Tuning a minibinder against a helix-turn-helix regulator

The target is a helix-turn-helix transcriptional regulator from Actinomycetota, or possibly one domain of it: MTENINKTADFFKALSDPTRIKILKLLLSGKNLCVGMIALQLNITQSAVSQQLKILKATGMVEGTKAGFNMHYRVKEDVFKKYGINISKIL

The starting binder has 90 residues: NSEGESKYTEEEVAEKFDRFGYEIVKRMVERGMTSEQAPDVRREVRRQLYNRSLDFAERNGIEISDSELDDSVDMTMRMAKAYLKKKAKN

The binder's first and third helices meet a site that includes the target's helical Val35, Gly36, Met37 and Leu40. Also in reach are the target's Gly68–Phe69 loop, the strand residues Lys66, Asn70 and Met71 flanking it, and Lys57. Every structure and outcome here is computed, and none has been tested experimentally. Substitutions are always in the binder and are made on the working design, the best so far.

Where does D18R/S53I/I62A/I64Y stand against the start? Binder Asp18 touches target Cys34 and hydrogen-bonds to Asn70 and the Val35 backbone, while the other three residues lie by target Phe69. The prediction puts it behind. No reliable bound arrangement emerges, so contacts cannot explain why.

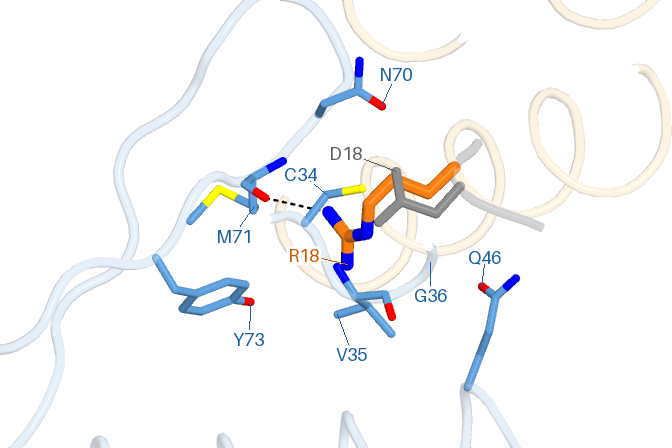
D18R, with the old side chain gray, the new one orange, and target residues including Cys34, Val35 and Asn70 blue. The close-ups each come from a single predicted structure, whose polar contacts are dashed; a bond that most other predictions lack is treated as absent in the text.

Which way does computed affinity move with E11A/F17N/D18S/M75R? Besides Asp18, this replaces the binder's Glu11, salt-bridged to target Lys57, and its Phe17 and Met75, which lean on target Phe69 and Cys34 respectively. Predicted affinity moves downward. The complex is too uncertain to single out a culprit.

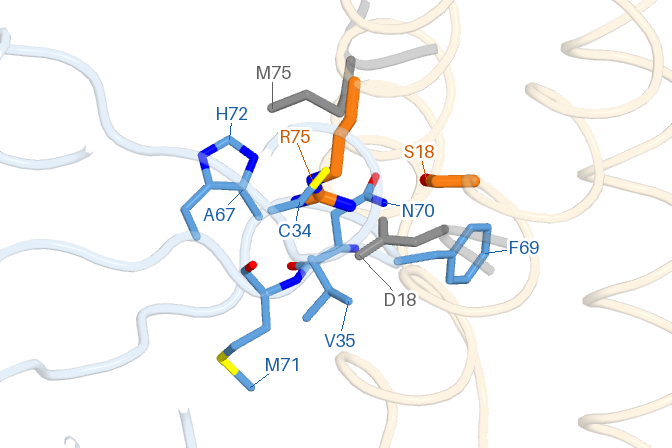
D18S and M75R laid onto the earlier design's pose, near target Cys34, Val35 and Asn70.

Would D18S alone, removing the carboxylate that bonds to target Val35 and Asn70, hurt binding? No real effect is predicted. Serine hydrogen-bonds to the target's Gly36 backbone instead, which may compensate. The previous loss therefore probably involved the other substitutions.

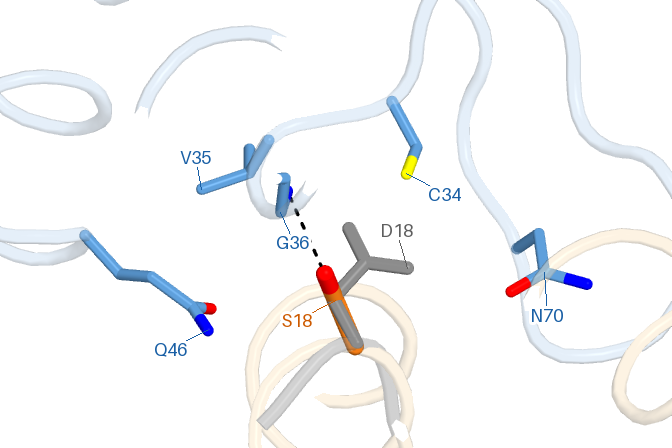
D18S beside target Val35, Gly36 and Asn70.

Is E10F/E11F/D18Y/K86Y an upgrade? Aromatic rings replace the binder's Glu11 and Asp18, its Glu10, which grazes target Lys66, and its Lys86, bonded to the target's Leu40 backbone. It is a predicted downgrade, with no dependable placement on the target. Trading polar bonds for bulk may be the cost.

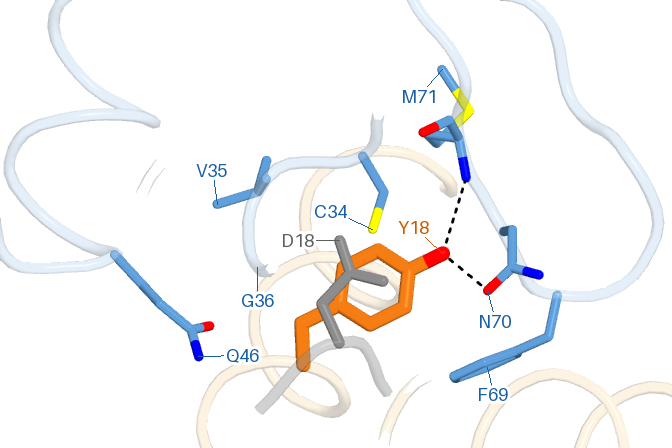
D18Y among target Cys34, Val35, Gly36 and Asn70.

Is predicted binding stronger or weaker with E15T, where the glutamate touches target Val35 and hydrogen-bonds to Ser50? Neither: it is computed to be about equal. Threonine only brushes target Ser50, so that hydrogen bond seems dispensable.

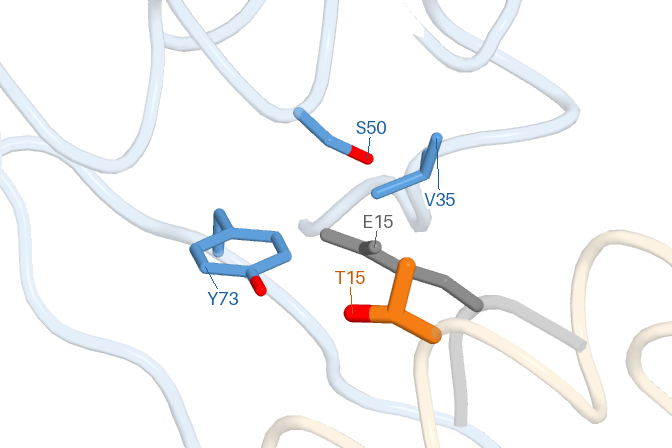
E15T near target Val35, Ser50 and Tyr73.

Where does Y22I stand, replacing a tyrosine that skims target Leu40 and Gln46? It is predicted to be ahead and becomes the working design. Isoleucine settles against target Leu40, probably because a compact, branched hydrocarbon fits there better than a long ring with a polar tip.

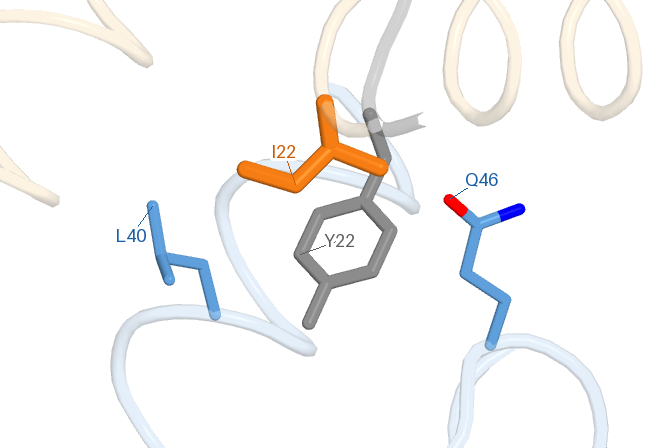
Y22I beside target Leu40 and Gln46.

Which direction does predicted affinity take with E10D/A82V? Binder Glu10 now forms a salt bridge with target Lys66, and binder Ala82 touches target Met37. Modelled affinity goes up, and both substitutions are kept. Aspartate stays against target Lys66, while valine reaches both Met37 and Leu40. Better hydrophobic coverage is a plausible cause, though neither substitution is tested alone.

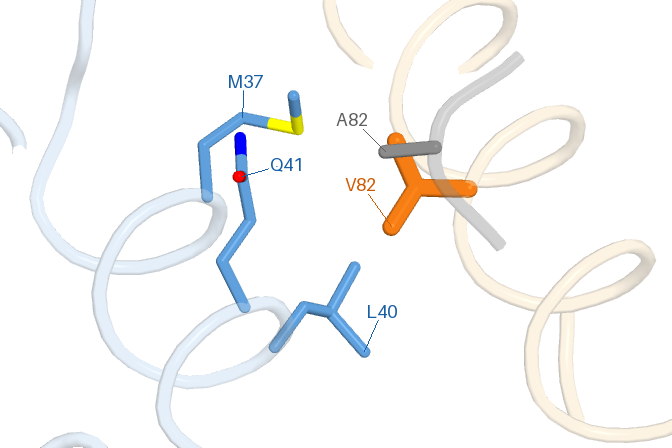
A82V near target Met37, Leu40 and Gln41.

Would E11Y/A14Q hurt? Binder Glu11 pairs with target Lys57 and touches Met71, while binder Ala14 sits against target Asn70 and Met71. Yes, it is predicted to hurt badly. Glutamine keeps alanine's partners, but tyrosine only grazes target Lys57 and Tyr73. The lost salt bridge is a likely factor, perhaps with crowding at position 14.

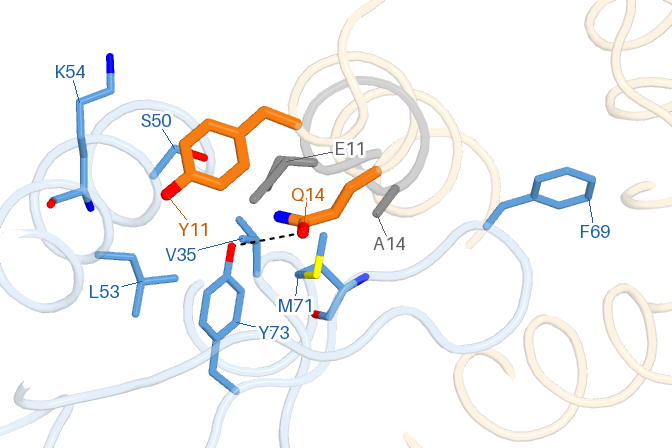
E11Y and A14Q with target Val35, Phe69, Met71 and Tyr73.

Does E68V/K86Y count as an upgrade? Binder Glu68 rests on target Gly68 and Phe69, and binder Lys86 on target Leu40. No, the prediction is a downgrade. Valine keeps the loop contacts, but tyrosine leaves target Leu40 and scarcely reaches Asn43. Uncovering part of that hydrophobic patch may contribute.

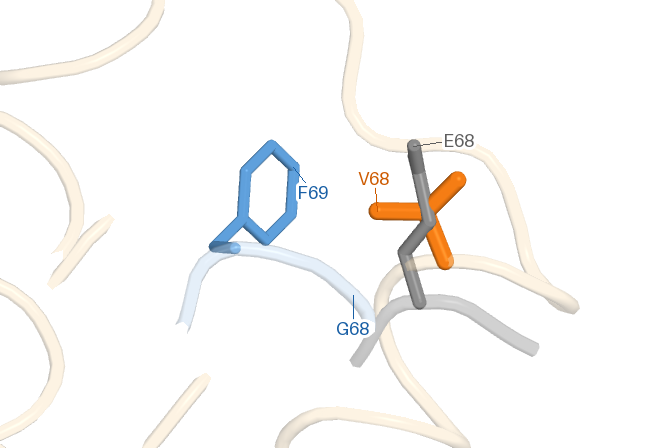
E68V beside target Gly68 and Phe69.

Is modelled binding stronger or weaker with E11W/I22F/E68W/D71V? In order, the old residues engage target Lys57, Leu40, the Phe69 loop and, through the binder's backbone, Asn70. Predicted binding is far weaker, and no trustworthy complex forms. Added bulk and the missing Glu11 charge on the binder are both suspects.

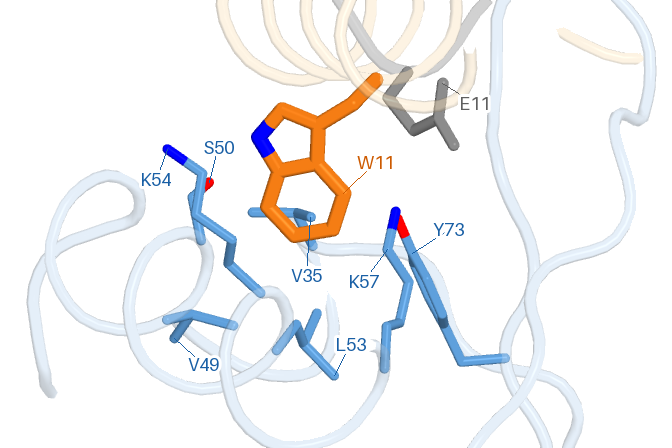
E11W near target Leu53, Lys54, Lys57 and Tyr73.

How does L69Q/R78Y compare with the working design? Binder Leu69 has no lasting target contact, and binder Arg78 hydrogen-bonds to the target's Asn32 backbone. It falls behind in the prediction. Tyrosine trades that bond for contact with target Met37, while glutamine stays off the interface. These contacts do not clearly explain the drop.

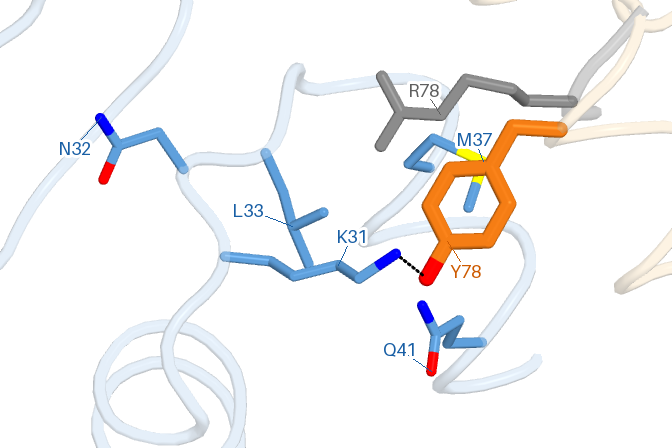
R78Y near target Asn32, Met37 and Gln41.

Where does predicted affinity go with E68L/M79F? Binder Glu68 lies on the target's loop, and binder Met79 spans target Gly36, Met37 and Leu40. Computed affinity stays put, and so does the working design. Both replacements keep those partners, and phenylalanine adds target Cys34. Binder Ile22 slips off target Leu40, however, possibly offsetting the gain.

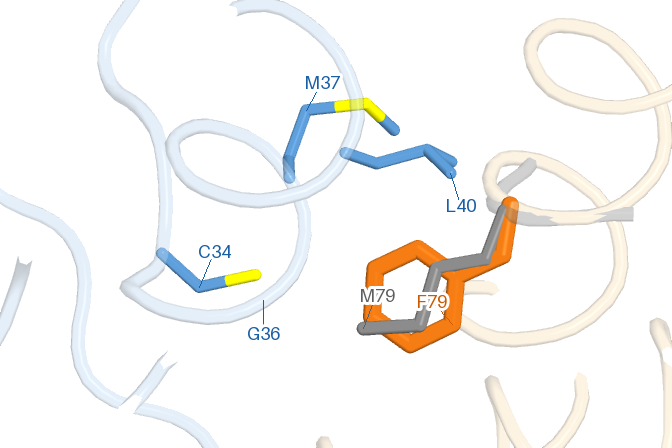
M79F with target Cys34, Gly36, Met37 and Leu40.

Would I64L/R78Q do harm, changing the residues that meet target Phe69 and Asn32? Little effect is predicted, and neither is kept. Leucine still touches target Phe69, and glutamine moves to Met37. The bond to target Asn32 appears to be optional.

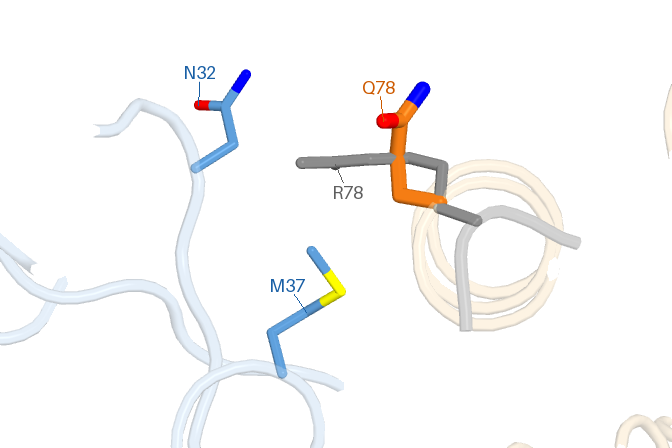
R78Q beside target Asn32 and Met37.

Is A14M/I64Y an upgrade, enlarging the alanine by target Asn70 and Met71 and the isoleucine by target Phe69? It is modelled as a downgrade. Methionine additionally reaches target Lys66 and Phe69, and tyrosine stays on Phe69, but binder Ile22 and Glu68 lose target Leu40 and Phe69 respectively. The extra bulk may shift how the binder sits.

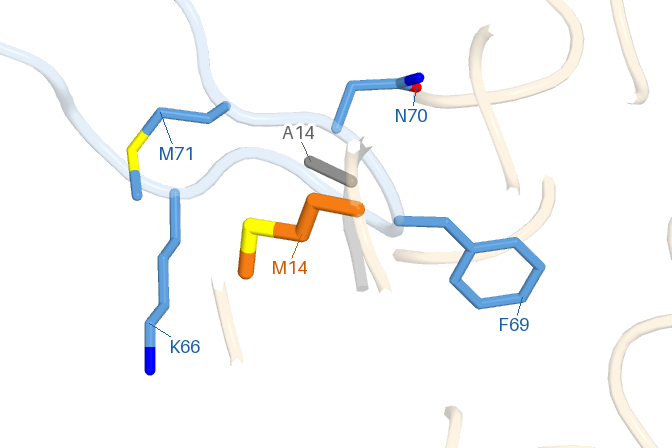
A14M among target Lys66, Phe69, Asn70 and Met71.

Is computed binding stronger or weaker with R52E/E68K/D71P/R78E? Binder Arg52 has no steady target partner, while the other three meet the target's Phe69 loop, Asn70 and Asn32 respectively. Binding is predicted to be stronger, and all four carry forward. Proline gives up the backbone bond to target Asn70 and nestles against Ala67 and Gly68, and lysine touches target Phe69. Binder Glu78 only skims target Met37, and binder Glu52 stays clear. Proline's rigid ring may suit the loop, and binder Asp18 and Ser72 regain bonds to target Asn70, but the credit cannot be divided.

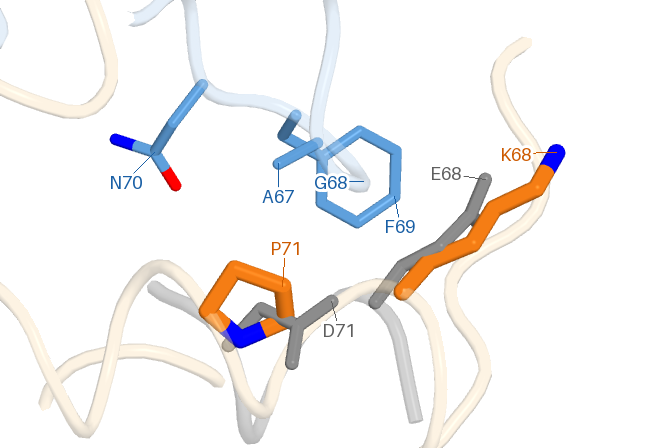
D71P and E68K near target Ala67, Gly68, Phe69 and Asn70.

Where does D18N/M79F stand? Binder Asp18 now hydrogen-bonds to target Asn70 and the Val35 and Gly36 backbone, while binder Met79 covers target Gly36, Met37 and Leu40. It is predicted to be far behind, with no reliable bound structure. A carboxylate suits the free backbone NH groups at the start of a helix, and asparagine may serve them poorly. Yet neutral serine was tolerated here earlier, as was M79F in another pairing, so the combination or the changed background may matter.

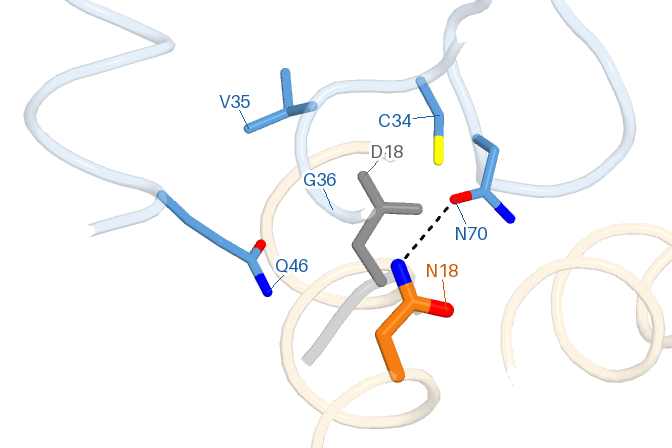
D18N beside target Val35, Gly36 and Asn70.

Which way does modelled affinity move with K68D/S72A? Binder Lys68 touches target Phe69, and binder Ser72 hydrogen-bonds to target Asn70. Predicted affinity moves upward, and both are kept. Aspartate lies against target Gly68 and Phe69 and makes a backbone-to-backbone hydrogen bond with the latter. The new alanine and binder Val13 also meet target Phe69. Smaller side chains may let the loop sit closer, outweighing the lost bonds to target Asn70 and Lys66.

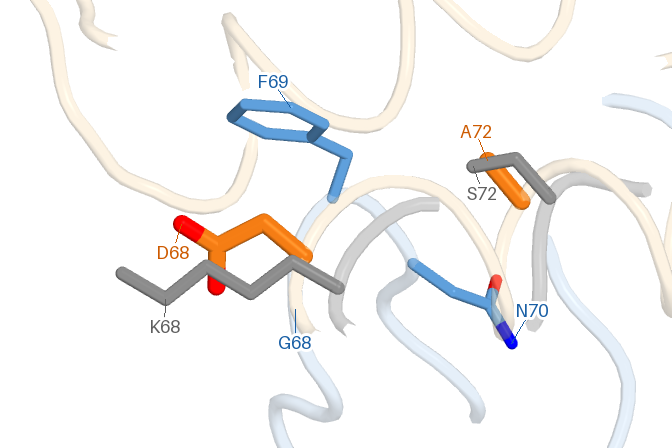
K68D and S72A with target Gly68, Phe69 and Asn70.

This design, E10D/Y22I/R52E/E68D/D71P/S72A/R78E/A82V relative to the start, is the best overall and is predicted to bind far better than the original: NSEGESKYTDEEVAEKFDRFGIEIVKRMVERGMTSEQAPDVRREVRRQLYNESLDFAERNGIEISDSDLDPAVDMTMEMAKVYLKKKAKN

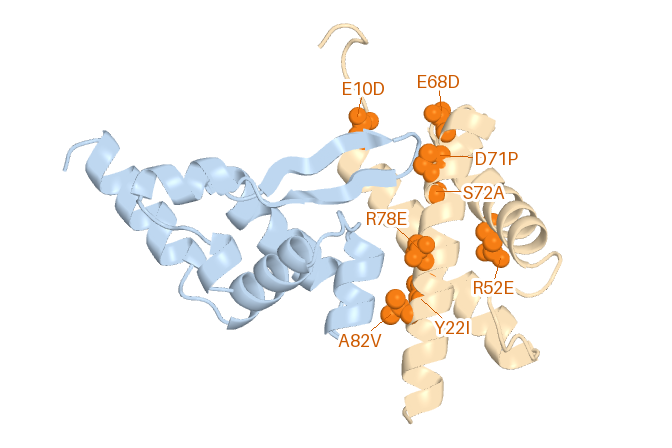
The final complex, with the target pale blue, the binder pale orange and side chains that differ from the start as orange spheres.

The predictions favor a binder that covers two hydrophobic areas with moderately sized side chains. Over the target's Met37 and Leu40 lie binder Ile22, Met75, Met79 and Val82, backed by Tyr83 and Lys86, with only Ile22 shown to help on its own. Around target Phe69 gather binder Val13, Phe17, Ile62 and Ile64, while the binder's compact Asp68, Pro71 and Ala72 follow the loop.

Among polar contacts, the predictions favor keeping binder Glu11 opposite target Lys57, and aspartate at binder position 18 facing the target's Val35–Gly36 backbone, although serine passes there in the starting design. Side-chain bonds from binder positions 15, 72 and 78 look expendable. Binder position 14 seems best left small. Every design with a bulky replacement at 11, 14 or 18, or tyrosine at 64 or 86, fares worse, so these are best avoided, bearing in mind that each came with other substitutions.